# Minibinder interface with an archaeal GTP-dependent dephospho-CoA kinase

Target, GTP-dependent dephospho-CoA kinase from Archaea: MQVSFSSDELSILKRPLGLLIEDSRVSRDILEHLLKDARLVISVGDATTERLIALGFVPDIQIVDGRERRGSRAEIKHMHKSEVRCRNPAGTVSKDAIDAIRKALTLDKPVRVYVDGEEDLLGLVVLKLAPDGSTILYGQPLEGIVLLRVDEEIKSRLKHLLSKLPI

Starting binder: DDDDDDDDVLSLTFKEDEPKELEVRAEFYRGGEERSVELRPGEPNEDAAADFARELGIDEGSSPYRFLQDIFDYVADLSRRRRR

Folding the sequences together gives this model.
């Protein structure tokens, strides 16, 4: 079971959904300030997860596709206590991925969710399921890192996309 | 579709002109229109954040508003640390 999204439905995701910090300005100091009160810190994407860990931030939930594990590139540094694995075909949100994220929310943290497929849209699942006050971090290609705080305002803004999730 | 009003983006750009000063530029986009403010360490306070939010129509309690407050607080903290 899975949900697909059209390019028109995803157009709202072409711009940052939260606070964009330019690549050249991402630092330990500013992230420490912005993340100090986050209920959970949740990263989506291999590069974002790797960068946060390199800056000394271990996300509570790390959603990655694990391509480095399958190729000749080094694996993202092992900074987690629990693992969950799921499949998520490109351009979709699968039931398997939803169940994996639900499980990750209950497991001893930090938790790494390894996605066979594409993890990009799973930020929507996190947004719907994570406790209010959590912060999601994801990469905006060629621009930087976006911080998105989970609250009712953002859920209302994305209501159309979130309502399609079988949750 | 009618999605321009829903595409609010708050972006931070740090600008460092001199080793002794740190400037922060906060950009807000609404429907493709850009507004910005530049902050120097020691200048901003919570009133400045509220003034900027009001000028841009950023609702109190919204995600962009809370980020703006945190950034102004960060710049104030930087100013305190640099005075030491």
């Amino acid at each position: 079971m899975q949900v697909s999204f059209s390019s028109d439905e995803l157009s709202i995701l072409k711009r940052p959904l939260g606070l964009l910090i330019e690549d050249s300005r991402v630092s330990r100091d500013i992230l420490e300030h912005l993340l100090k009160d986050a209920r959970l810190v949740i990263s989506v994407g291999d590069a974002t997860t790797e960068r946060l860990i390199a800056l000394g931030f271990v996300p509570d939930i790390q959603i990655v596709d694990g391509r480095e594990r399958r190729g000749s590139r080094a694996e993202i540094k092992h900074m987690h206590k629990s693992e969950v694995r799921c499949r998520n075909p490109a351009g979709t949100v699968s039931k398997d991925a939803i169940d994996a994220i639900r499980k990750a929310l209950t497991l001893d943290k930090p938790v790494r969710v390894y996605v066979d497929g594409e993890e990009d849209l799973l930020g929507l699942v996190v947004l719907k399921l994570a406790p209010d006050g959590s912060t999601i971090l994801y990469g905006q290609p060629l621009e930087g890192i976006v911080l998105l705080r989970v609250d009712e305002e953002i859920k209302s803004r994305l209501k159309h996309l979130l309502s399609k999730l079988p949750i | 579709d009618d999605d321009d009003d829903d595409d609010d983006v708050l972006s931070l750009t740090f600008k460092e002109d001199e080793p002794k000063e740190l400037e922060v530029r906060a950009e807000f986009y609404r429907g493709g229109e850009e507004r910005s403010v530049e902050l120097r360490p020691g200048e901003p306070n919570e009133d400045a954040a509220a003034d900027f939010a009001r000028e841009l129509g950023i609702d109190e309690g919204s995600s962009p508003y809370r980020f703006l407050q945190d950034i102004f607080d960060y710049v104030a903290d930087l100013s305190r640390r640099r005075r030491r």

All structures here are generated by a model, and the effects on binding are predicted from them rather than measured.

## The second helix and the first strand

Trial 1 makes Y74->T in the binder's second helix. Y74 packs against the target's D29, I30 and H33, with a hydrogen bond to D29 and a backbone hydrogen bond to H33. The variant scores far below its parent, the best design so far, which here is the starting binder. No reliable bound arrangement emerges, perhaps because threonine is too short to cover this patch and suits a helix poorly.

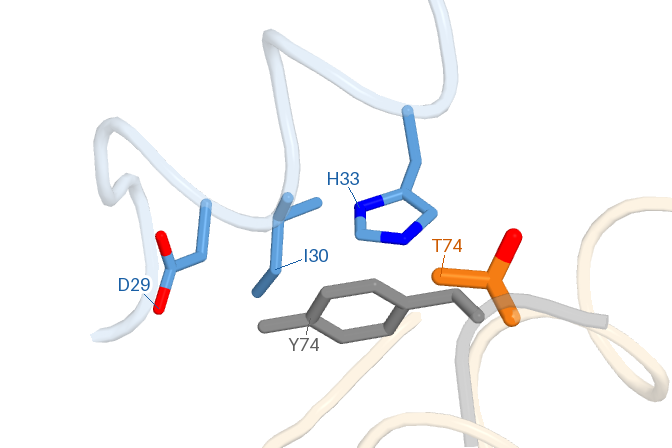
Y74->T beside the target's D29, I30 and H33, with the old side chain gray, the new one orange and target residues blue. Each close-up shows one of several predicted models, with close polar atoms joined by dashes; a bond that most other predictions lack is treated as absent in the text.

Trial 2 combines L12->F and F14->K in the binder's first strand. L12 rests on the target's L19 and pairs backbones with L20, while F14 lies against R25 and I30 and makes a backbone hydrogen bond to R25. This is a much poorer predicted binder, and its placement is uncertain. Lysine would bring positive charge next to the target's arginine, though the extra bulk at position 12 could also matter.

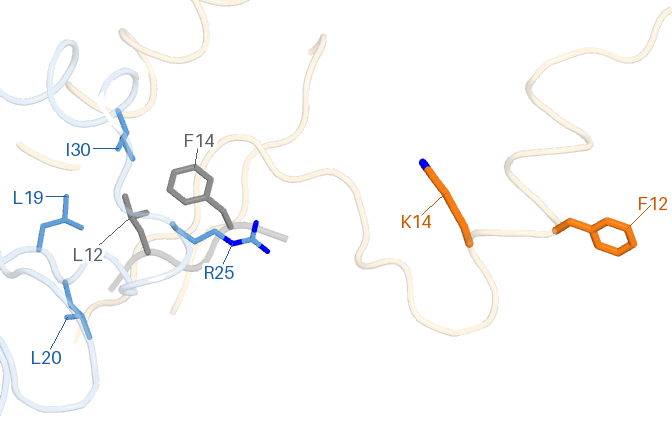
L12->F and F14->K with the target's L19, L20, R25 and I30.

Trial 3 makes D3->R in a binder loop with no lasting target contact. It scores level with the parent. Arginine finds no partner either, which probably explains why the charge reversal matters so little.

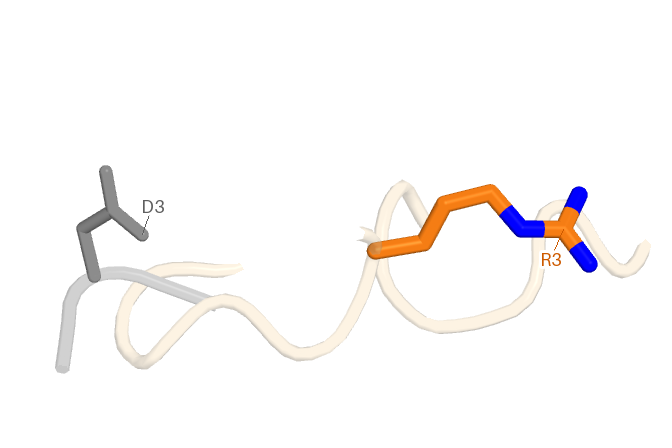
D3->R, with no target residue near enough to draw.

Trial 4 pairs S62->N, at a loop residue that grazes the target's E153, with Y74->L on the D29, I30 and H33 patch. The pair scores far below the parent and docks unconvincingly. Leucine lacks tyrosine's ring and hydroxyl, but its effect cannot be separated from that of the asparagine.

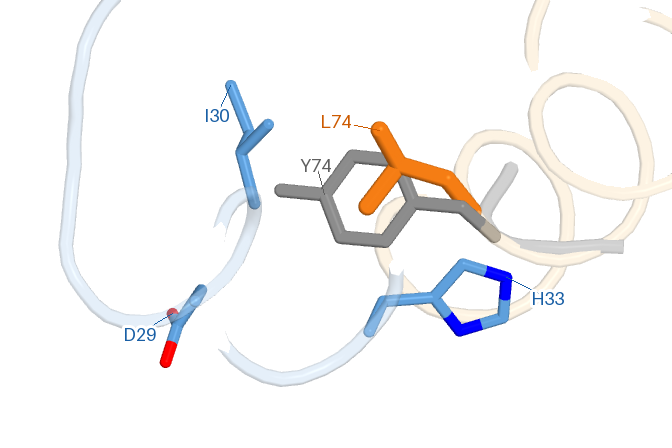
Y74->L with the target's D29, I30 and H33.

Trial 5 replaces the same tyrosine alone, with Y74->Q. The result is a far poorer predicted binder with no dependable pose. Glutamine can form hydrogen bonds, so the loss suggests that the target's I30 and H33 need a broader nonpolar surface against them.

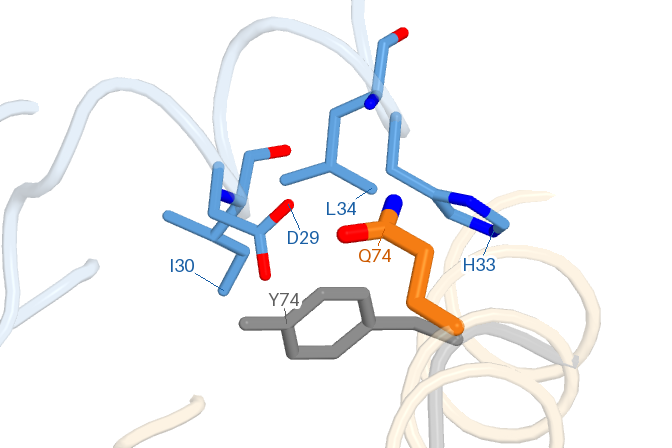
Y74->Q with the target's D29, I30, H33 and L34.

## The rim of the interface

Trial 6 makes D7->E and D73->A. The binder's D7, in a loop, brushes the target's I12, and D73, in the second helix, brushes H33. The variant scores about the same as the parent. E7 has no steady contact, A73 still skims H33, and the binder's Y74 loses its backbone hydrogen bond to H33. Neither aspartate appears essential.

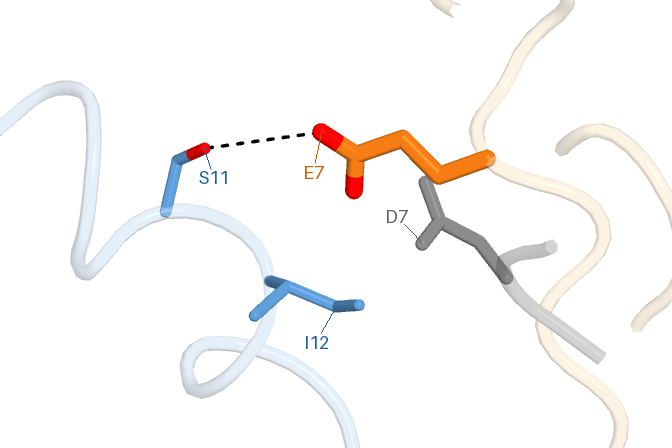
D7->E near the target's S11 and I12.

Trial 7 combines K15->E in the first strand with D73->E. The old residues only graze the target, at R25 and H33 respectively. Together the mutations score far below the parent, and the model cannot place the binder with confidence. Such faint contacts do not explain so large a drop.

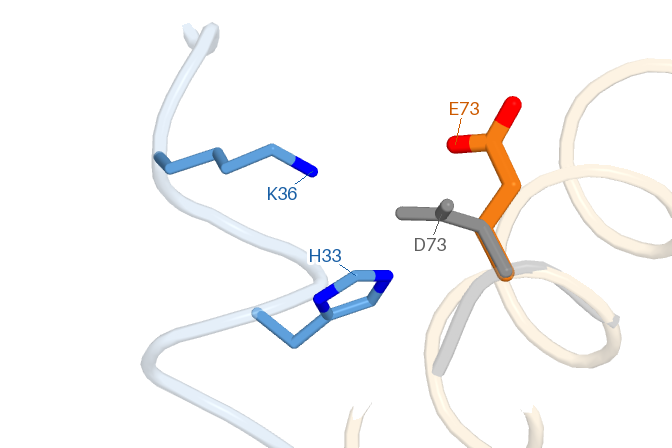
D73->E near the target's H33 and K36.

Trial 8 makes S11->T in the binder's first strand, where the serine sits against the target's L20. There is no real change in predicted binding. Threonine keeps that contact, and its extra methyl seems to add little.

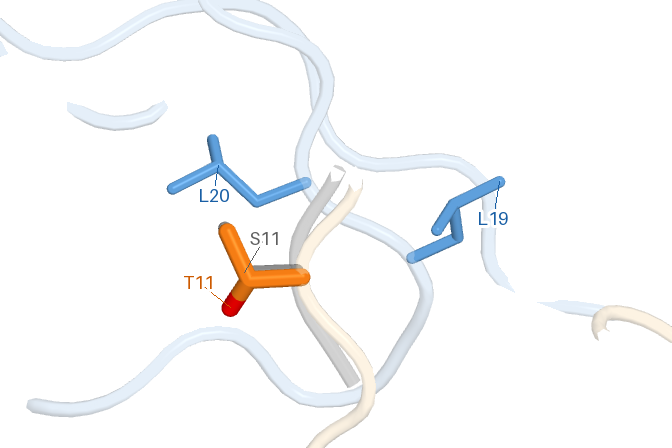
S11->T with the target's L19 and L20.

## The second helix and its neighboring loops

Trial 9 combines F67->Y with Y74->L. The binder's F67 packs on the target's L19, L147 and R149, and Y74 covers D29, I30 and H33. The variant scores on a par with the parent. Y67 packs on G18, L19 and R149 and hydrogen-bonds to the backbone of L147 and R149. L74 retains I30 and H33 but gives up D29. A gain at 67 may offset a loss at 74, or leucine may be adequate and S62->N the trouble in trial 4.

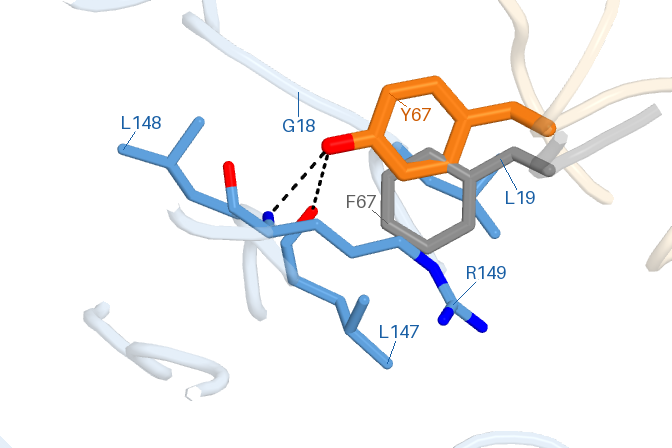
F67->Y with the target's G18, L19, L147, L148 and R149.

Trial 10 adds S63->D to Y74->Q. In the binder's second helix, S63 lightly touches the target's R149, D151 and E153, while Y74 holds its usual patch. This is a much poorer predicted binder, without a settled pose. Y74->Q does as much alone, so the cost of placing aspartate near the target's acids is unknown.

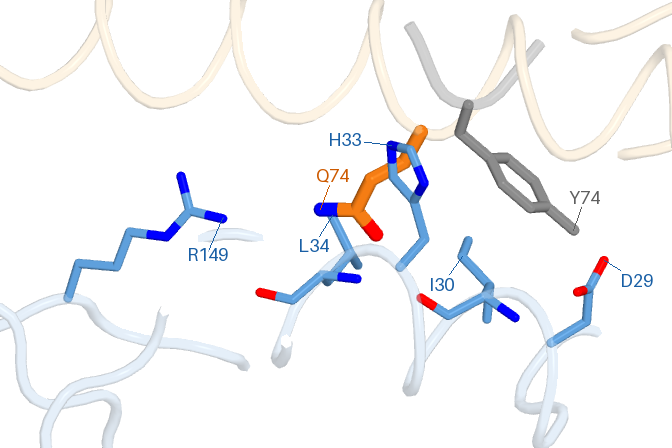
Y74->Q with the target's D29, I30, H33, L34 and R149.

Trial 11 makes F67->V and Y74->K, replacing the rings that lie on the target's L19, L147 and R149 and on D29, I30 and H33. It scores far below the parent and yields no trustworthy complex. Lysine could in principle pair with D29, but the combined loss of aromatic packing probably dominates.

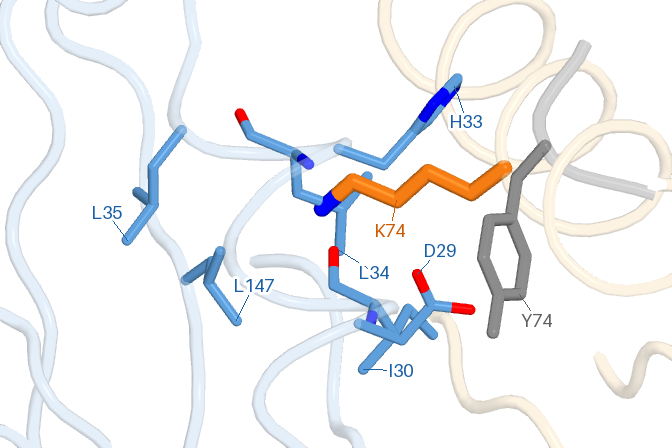
Y74->K with the target's D29, I30, H33, L34, L35 and L147.

Trial 12 pairs V9->I with F67->Y. The binder's V9 packs from a loop onto the target's P16, and F67 onto L19, L147 and R149. The variant scores above the parent, and both mutations are carried forward. I9 now packs on the target's I12 and R157, while Y67 repeats its contacts from trial 9. The binder's S63 also gains hydrogen bonds to the target's D151 and E153. Tyrosine plausibly adds polar anchoring while keeping the ring, and isoleucine offers more nonpolar surface, but neither mutation is tested alone.

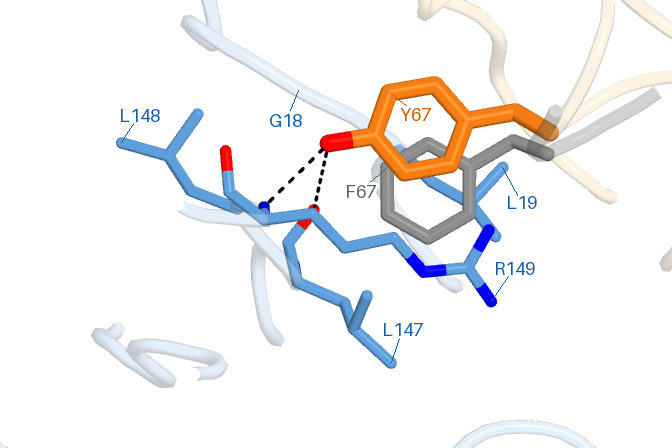
F67->Y among the target's G18, L19, L147, L148 and R149.

Trial 13 combines P19->D, in a binder loop with no persistent target contact, and D73->A, where the aspartate skims the target's H33. Predicted binding stays close to that of the new parent. D19 finds no partner and A73 still skims H33, so both positions seem peripheral.

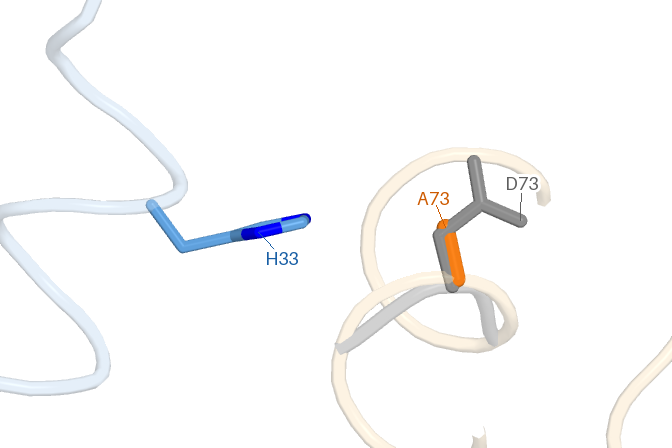
D73->A beside the target's H33.

Trial 14 makes D6->S and I71->R. The binder's D6, in a loop, grazes the target's R157, and I71, in the second helix, packs on L19. The pair scores far below the parent, leaving the binding mode unresolved. Forcing a charge into a hydrophobic contact is the likelier cause, although the serine cannot be ruled out.

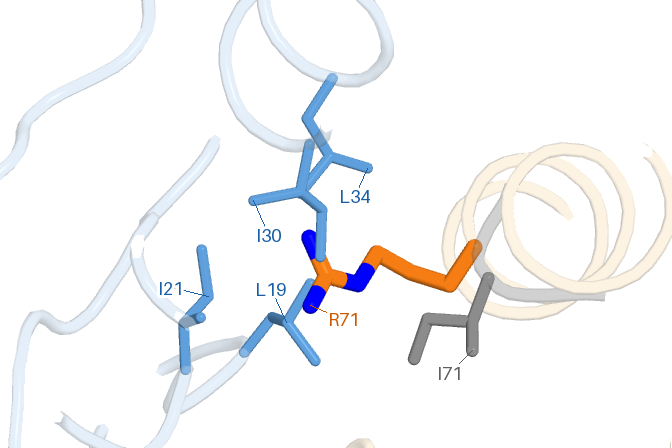
I71->R with the target's L19, I21, I30 and L34.

## The strand pairing and the helix beside it

Trial 15 makes L10->V in the binder's first strand. L10 packs on the target's L19 in the starting design but has no steady contact in the current parent. The variant scores about even with the parent. Valine just reaches the target's G18, apparently too lightly to matter.

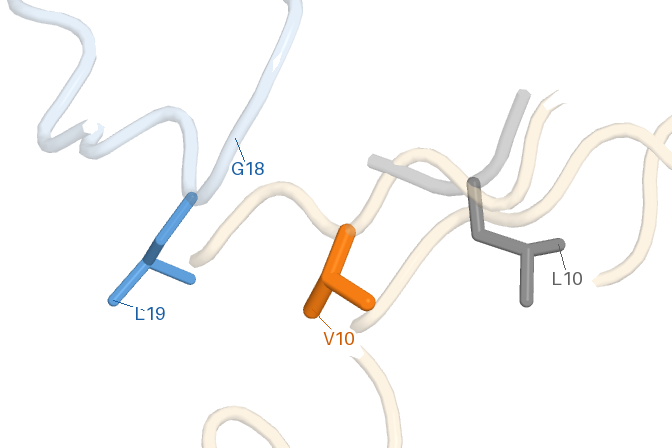
L10->V near the target's G18 and L19.

Trial 16 makes F72->A at a position in the second helix with no stable target contact. It is a better predicted binder and becomes the parent. A72 makes no steady contact either, but other binder residues gain some: S11 hydrogen-bonds to the backbone of the target's P16, F14 pairs backbones with E22, and L22 packs on R25. The effect is presumably indirect, with the smaller side chain perhaps letting the binder's strands settle closer to the target.

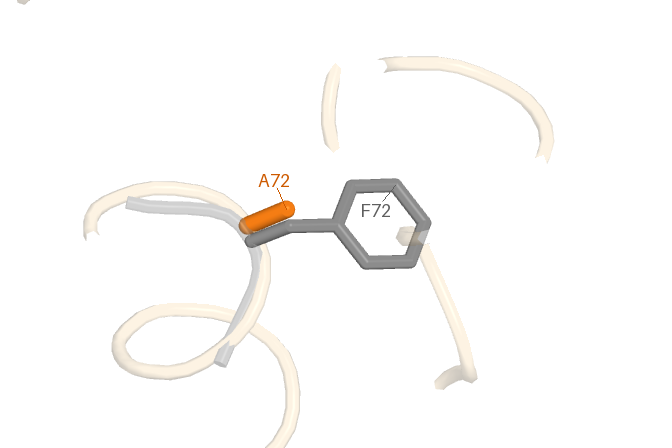
F72->A, with no target residue close enough to show.

Trial 17 combines L12->F and F14->M. L12 pairs backbones with the target's G18 and L20, while F14 pairs with L20 and E22 and packs on R25 and I30. The variant scores below the parent. The backbone bonds survive, but M14 packs only on I30, and the binder's Y29 and I71 lose the target's R15 and L34 respectively. The binder's L10 and S63 gain packing on the target's R15 and E153, evidently without compensating. A flat ring may suit R25 better than methionine does, though L12->F could share the cost.

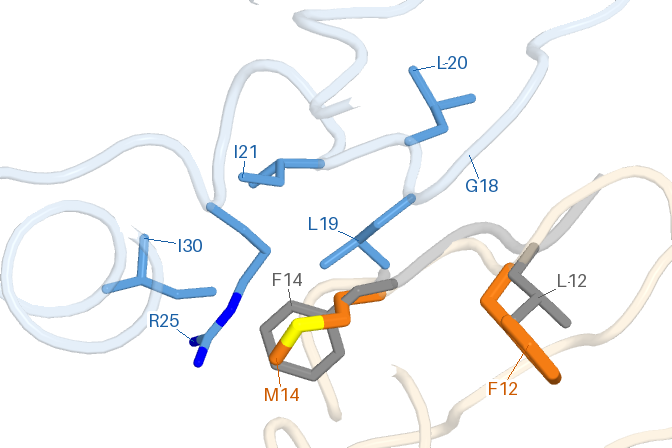
L12->F and F14->M with the target's G18, L19, L20, I21, R25 and I30.

## The interface as a whole

The best design comes from trial 16 and carries V9->I, F67->Y and F72->A. It scores far above the starting binder, and its interface is modelled with confidence.

Final binder: DDDDDDDDILSLTFKEDEPKELEVRAEFYRGGEERSVELRPGEPNEDAAADFARELGIDEGSSPYRYLQDIADYVADLSRRRRR

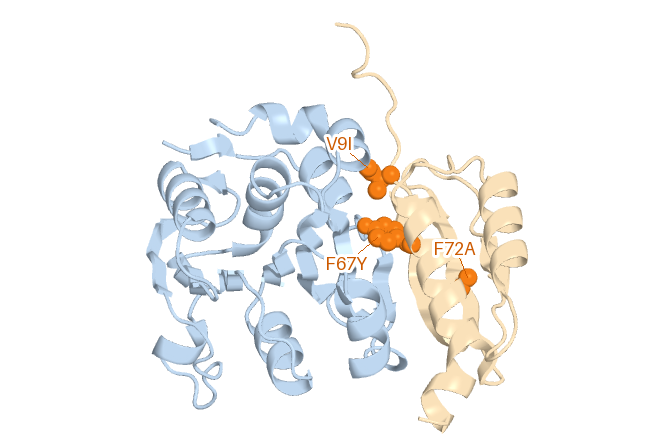
The final complex, with the target pale blue, the binder pale orange and side chains that differ from the start as orange spheres.

The predictions favor a binder whose first strand pairs with the target's backbone at G18, L20 and E22, through binder positions 12 and 14. Leucine at 12 and phenylalanine at 14, the latter covering the target's R25 and I30, fare better than either replacement pair. In the preceding loop, the final design's I9 packs on the target's L17, R157 and L158.

On the second helix, they favor large nonpolar or aromatic side chains at 67, 71 and 74. Y67 packs by the target's L19 and bonds to the backbone of L147 and R149, I71 meets L19 and L34, and Y74 covers D29, I30 and H33. Leucine at 74 holds level only in the variant that also has Y67. Around this core, the binder's S63 hydrogen-bonds to the target's D151 and D70 forms a salt bridge with R149. Alanine is preferred to phenylalanine at 72, away from direct contact.

The predictions argue against threonine or glutamine at 74 and, on evidence from paired mutations only, against positive charge at 14, 71 or 74, valine at 67, and glutamates at both 15 and 73. Binder positions 3, 7, 10, 11 and 19 accept the mutations tried, as 73 accepts alanine, with little change in predicted binding.